# Tuning a minibinder against an HxlR-type helix-turn-helix protein

The starting design is an 80-residue helical minibinder that rests its first two helices against its target, an HTH hxlR-type domain-containing protein from Pseudomonadota. Every structure and binding effect here is computed, not measured.

Target sequence: MRSNDFSNMACPVADILSVLGDKWTGLLLRDLMLGKNRYNDLQKSSNITNSTLSDRLKNLEQNGLVRKQRYQTRPDRYEYCLTEQGTDMAWLIMAMAKIGTKWNLSGWKNVPLRFVNKETGMPVRLGLLDEDTGEEINLENVIPVTQMLKEMPEDSDAHA

Starting design: GPSDEQIDDFIEALREILSEDQQDQFYNIIDEIVDGIKNGEFDDGDELYEYVVGNIDDIDEEKKAAIKDAIDEFEEKVAQ

Binder helix 1 meets the target around T49, N50 and S51. Helix 2 runs past target Y39 and S54 and makes salt bridges to target D55, K58, K68 and R77. Each round mutates the template, meaning the best binder so far, and is judged against it.

## Round 1: E12→K

Is E12→K an upgrade? No, it is a predicted downgrade. On helix 1, E12 hydrogen-bonds to target N50, whereas lysine only grazes it. Lysine cannot accept a hydrogen bond as glutamate does, which may explain the loss. The template keeps E12.

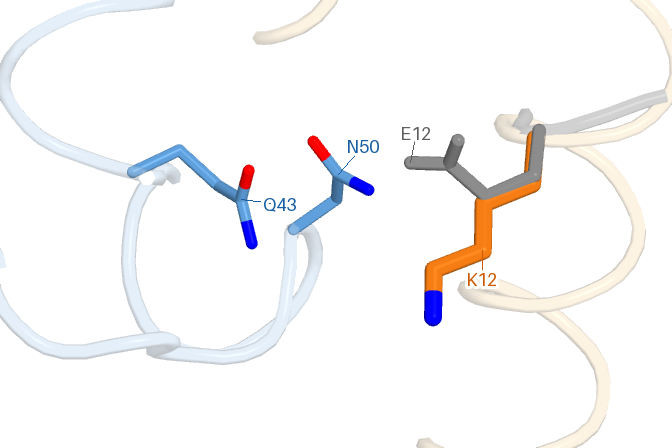
E12→K beside target Q43 and N50, with the old side chain gray, the new one orange and target residues blue. Throughout, dashed lines are the polar contacts of just the one model drawn; the text goes by what most predictions agree on, which may be fewer bonds.

## Round 2: E16→A

Is E16→A a gain-of-affinity mutation? No, predicted affinity is essentially unchanged. Neither glutamate nor alanine makes a lasting target contact from this helix 1 position, so trimming the side chain appears to cost little. The mutation is not kept.

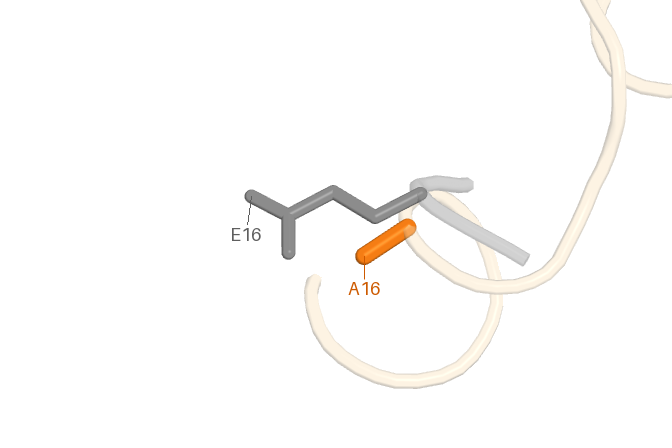
E16→A, with no target residue near enough to draw.

## Round 3: D57→E

How does D57→E affect the bound state? The modelled complex is about as stable as before. This binder loop residue brushes target P75 in either form. Glutamate offers the same charge with a longer reach but finds no new partner, and D57 stays.

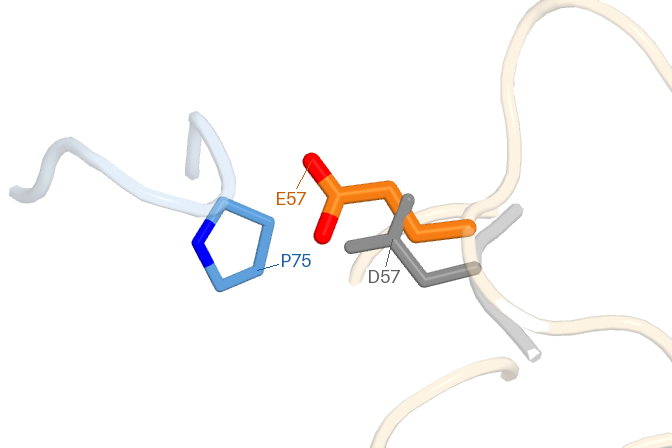
D57→E near target P75.

## Round 4: D24→Y

Can I order D24→Y without worrying about losing binding? No, binding is predicted to drop. On helix 2, D24 lies against target R77 and forms a salt bridge with it. Tyrosine removes the charge and adds a bulky ring, but this variant cannot be placed reliably on the target, so the cause is uncertain. D24 is retained.

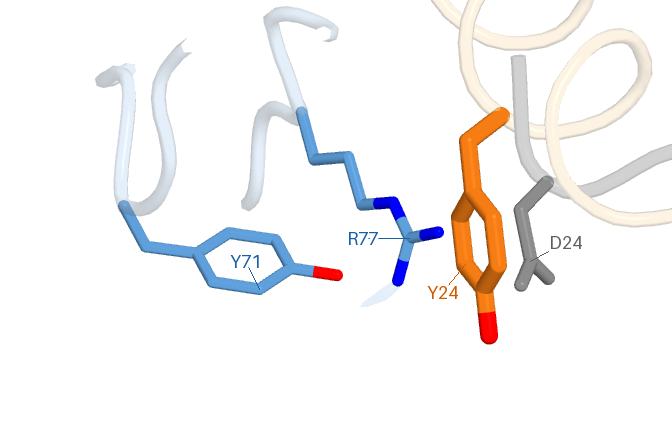
D24→Y with target Y71 and R77.

## Round 5: N28→D

Is N28→D an upgrade? Yes, a predicted upgrade. N28, on helix 2, rests against target Y78 and hydrogen-bonds to the backbone of target D76 and Y78. Aspartate instead hydrogen-bonds to target Y71 and forms a salt bridge with target R77.

Adding a negative charge beside arginine, with almost no change in size, plausibly drives the gain, although helix 1 contacts also rearrange. D28 enters the template.

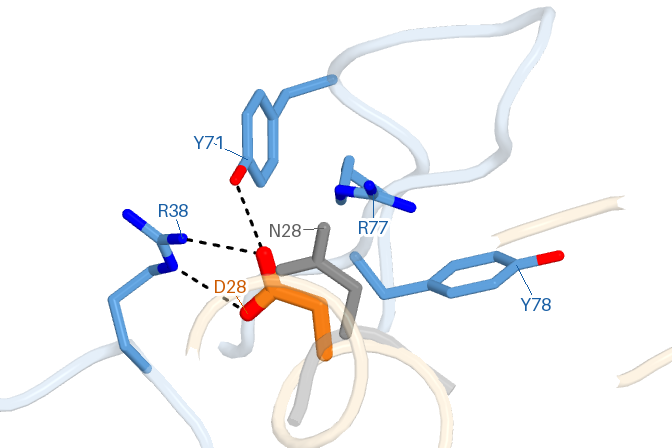
N28→D with target R38, Y71, R77 and Y78, the old binder overlaid on the new pose.

## Round 6: N55→D

Does N55→D increase affinity? No, it lowers predicted affinity. From helix 3, N55 touches target P75 and makes a backbone hydrogen bond with target R77. Aspartate holds neither contact, and binder E32 also comes away from target Y78. An extra acid near this arginine apparently helps only when suitably placed. The template keeps N55.

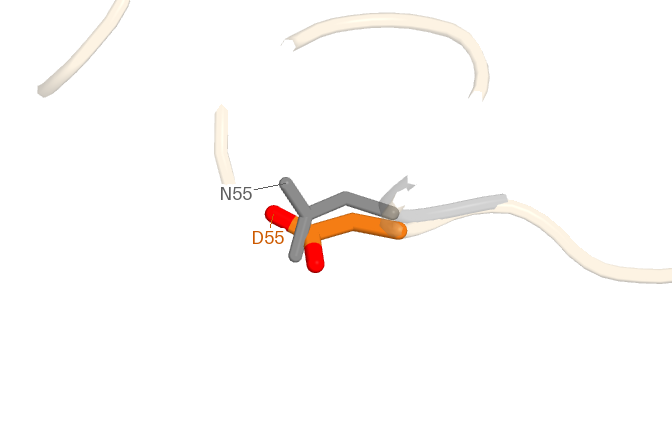
N55→D, with the old binder overlaid on the new pose and no target residue close enough to show.

## Round 7: I30→A

What does I30→A do to the bound state? It strongly destabilises the modelled complex. From helix 2, I30 packs against target Y39 and N50, while alanine reaches only the tyrosine. A lone methyl group probably leaves this space underfilled, and it may also give the binder's own helices less support. I30 stays.

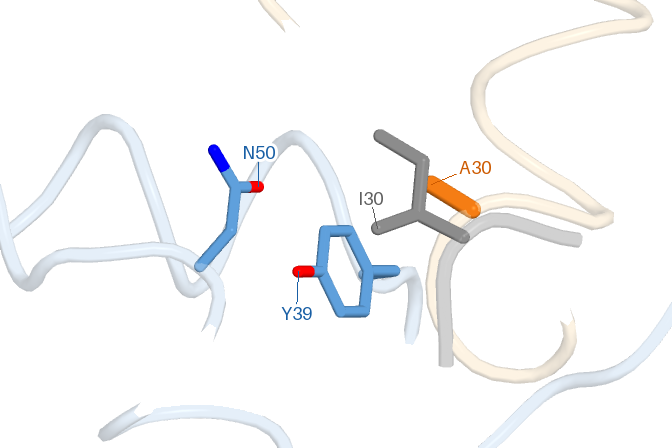
I30→A beside target Y39 and N50.

## Round 8: N39→Y

Can I order N39→Y and expect to keep binding? No, binding is expected to weaken. Binder N39, on helix 2, hardly reaches target K58, and tyrosine settles against it. Meanwhile binder D8 trades its hydrogen bonds with target S51 for contacts with target T49 and N50. These changes do not clearly explain the decline, and the mutation is dropped.

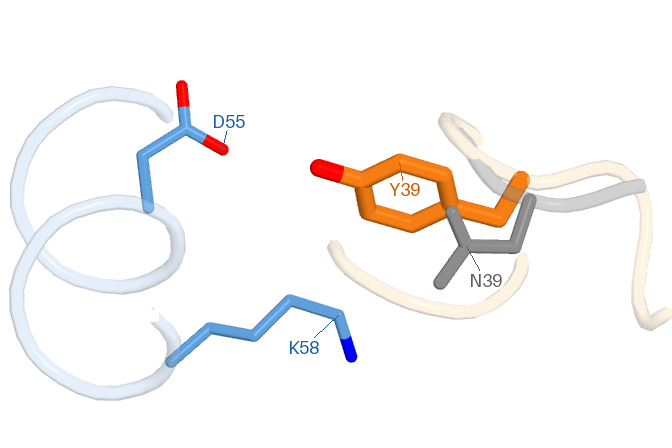
N39→Y near target D55 and K58.

## Round 9: V34→I

Does V34→I count as an upgrade? Yes, the prediction improves. In the template, V34 on helix 2 sits against target S54. Isoleucine keeps that contact and extends to target N50. Its extra carbon seems to fill spare room while preserving valine's branched, nonpolar character. I34 joins D28 in the template.

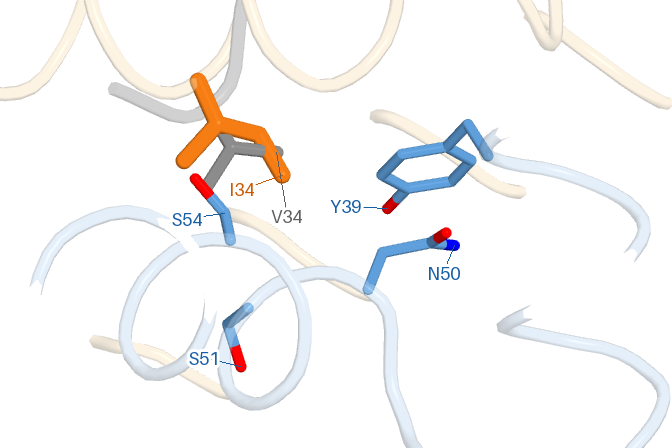
V34→I among target Y39, N50, S51 and S54.

## Round 10: I30→V and D35→S

Do I30→V and D35→S together raise affinity? No, computed affinity stays about level. V30 still reaches target Y39 and N50, which may be why it is tolerated where alanine is not.

Further along helix 2, S35 gives up aspartate's salt bridge to target K58 and merely skims target S54. Binder K38 also loses its bridge to target D55. These charge pairs look dispensable, unless valine is offsetting their loss. Neither mutation is kept.

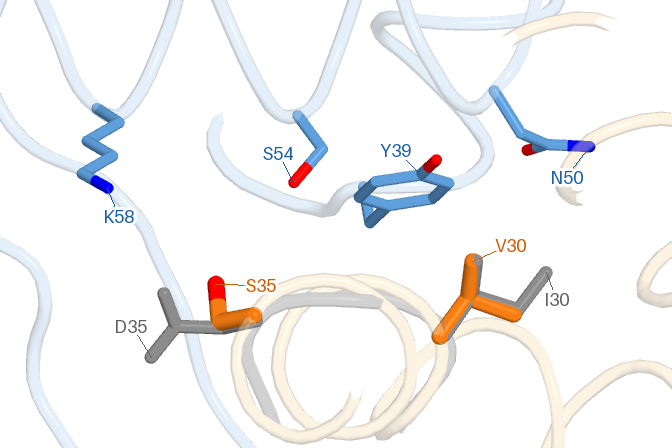
I30→V and D35→S with target Y39, N50, S54 and K58.

## Round 11: Y27→N and D31→V

How do Y27→N and D31→V affect the bound state? Together they are predicted to stabilise it. On helix 2, Y27 leans on target N40, while the smaller asparagine lies against target Y39. D31 hydrogen-bonds to target S54 and Y80 and pairs with target K68. Valine gives these up and nestles against target Y39, S54 and L57.

A nonpolar group may suit this tyrosine and leucine patch better than a carboxylate, which is costly to strip of water. Binder E12 and R15 also gain hydrogen bonds to target N50. Neither mutation can be credited alone, and both enter the template.

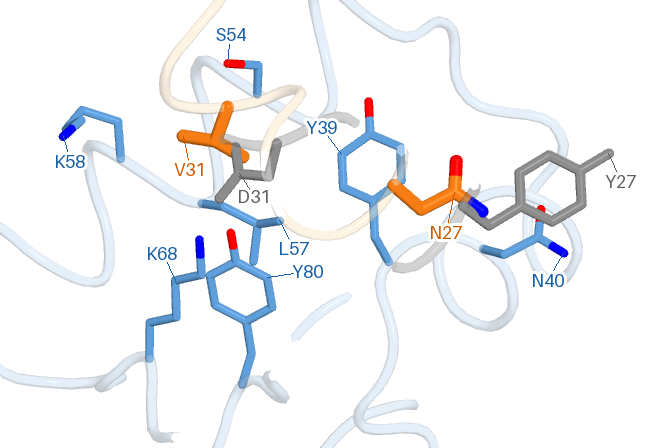
Y27→N and D31→V with target Y39, N40, S54, L57, K58, K68 and Y80.

## Round 12: D28→S

Can I order D28→S without risking binding? No, the prediction is for weaker binding. Serine preserves aspartate's current contacts with target K68 and Y78 but loses the packing and salt bridge with target R77. Although helix 1 contacts shift too, this supports the idea that charge matters at binder position 28. D28 stays.

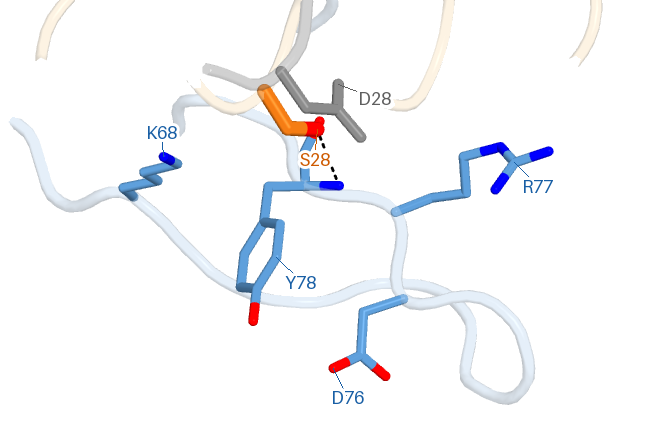
D28→S with target K68, D76, R77 and Y78.

## Round 13: E12→K and D28→E

Is the pairing of E12→K and D28→E an upgrade? No, it is a large predicted downgrade. K12 loses the hydrogen bond to target N50. E28 still touches target R77 and bonds to the backbone of target Y78, but the salt bridge and the backbone hydrogen bond with target K68 disappear.

Glutamate may be too long to position its charge here. However, E12→K is already unfavorable alone in round 1, so the blame cannot be neatly divided. Both are discarded.

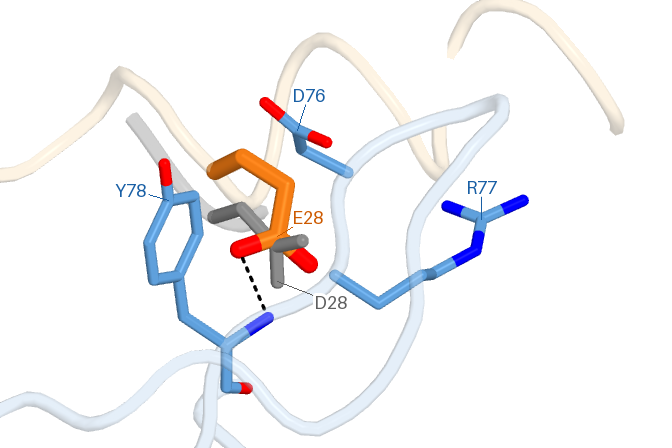
D28→E beside target D76, R77 and Y78.

## Round 14: I7→Y and D24→L

Do I7→Y and D24→L bring a gain in affinity? No, predicted affinity hardly moves. On helix 1, Y7 turns a glancing contact with target S51 into closer packing. L24 loses the salt bridge to target R77 but keeps the packing and backbone hydrogen bond.

Either charge is less important at binder position 24 than round 4 might suggest, or Y7 compensates. The template is unchanged.

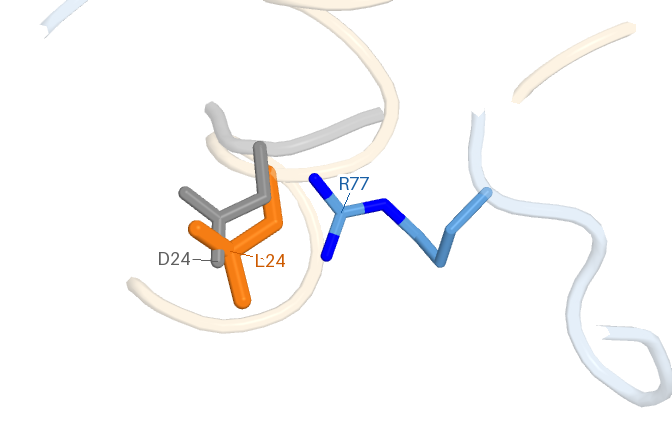
D24→L beside target R77.

## Round 15: I30→P

What is the impact of I30→P on the bound state? The computed complex is greatly destabilised. Like isoleucine, proline touches target Y39, but binder N27 loses its packing there and binder D24 loses its salt bridge to target R77. Proline lacks the backbone NH that helical hydrogen bonding needs, so it probably distorts helix 2. I30 remains.

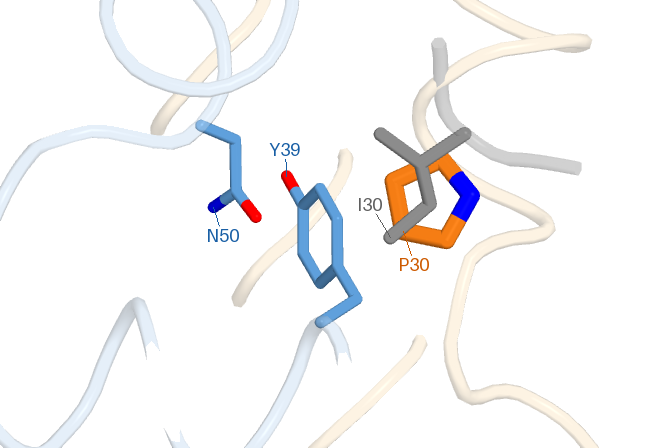
I30→P near target Y39 and N50.

## Round 16: E32→Q

Can I order E32→Q without giving up binding? No, binding is expected to fall. E32 on helix 2 forms a salt bridge with target K68, while glutamine makes only faint contact. The two side chains are similar in size, which points to the missing charge as the likely cause. The template keeps E32.

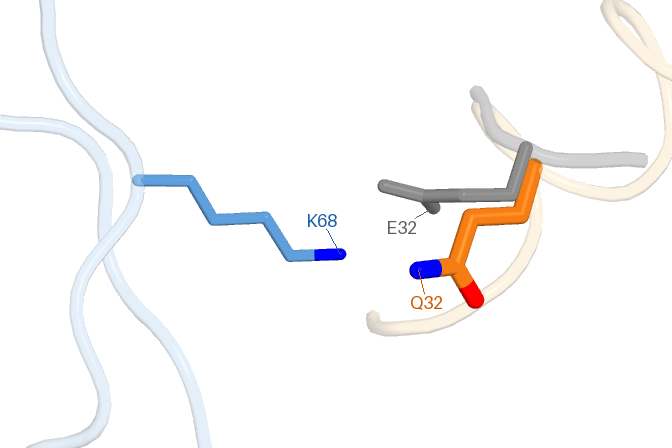
E32→Q beside target K68.

## What this target wants from a binder

The best design is the template from round 11, carrying Y27→N, N28→D, D31→V and V34→I. It is predicted to bind far better than the start, and its interface is modelled with confidence.

Final design: GPSDEQIDDFIEALREILSEDQQDQFNDIIVEIIDGIKNGEFDDGDELYEYVVGNIDDIDEEKKAAIKDAIDEFEEKVAQ

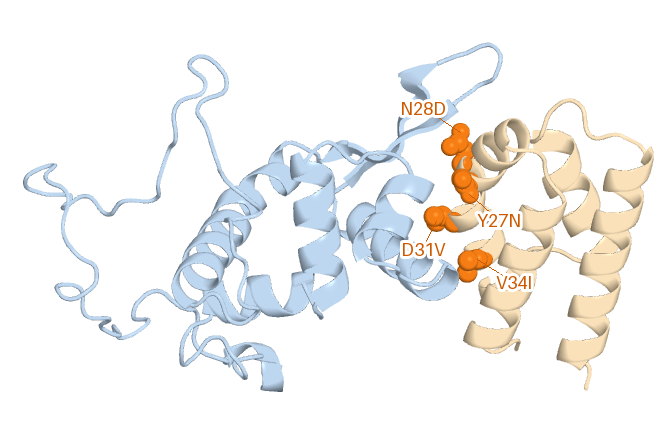
The final complex, with the target pale blue, the binder pale orange and side chains that differ from the start as orange spheres.

The predictions favor an intact helix 2 with branched, nonpolar side chains at binder positions 30, 31 and 34, covering target Y39, N50, S54 and L57. Isoleucine beats valine at 34, valine at 31 succeeds alongside asparagine at 27, and valine at 30 is tolerated in a paired change.

Beside that patch, they favor precisely placed acids: binder D28 facing target R77, and binder E32 facing target K68. On helix 1, glutamate at 12 is preferred to lysine opposite target N50. The salt bridges from binder positions 24 and 35 look more negotiable, though that evidence comes from double mutations.

The predictions argue most strongly against alanine or proline at binder position 30, and against K12 combined with E28. They also disfavor tyrosine at binder positions 24 or 39, serine at 28, glutamine at 32 and aspartate at 55.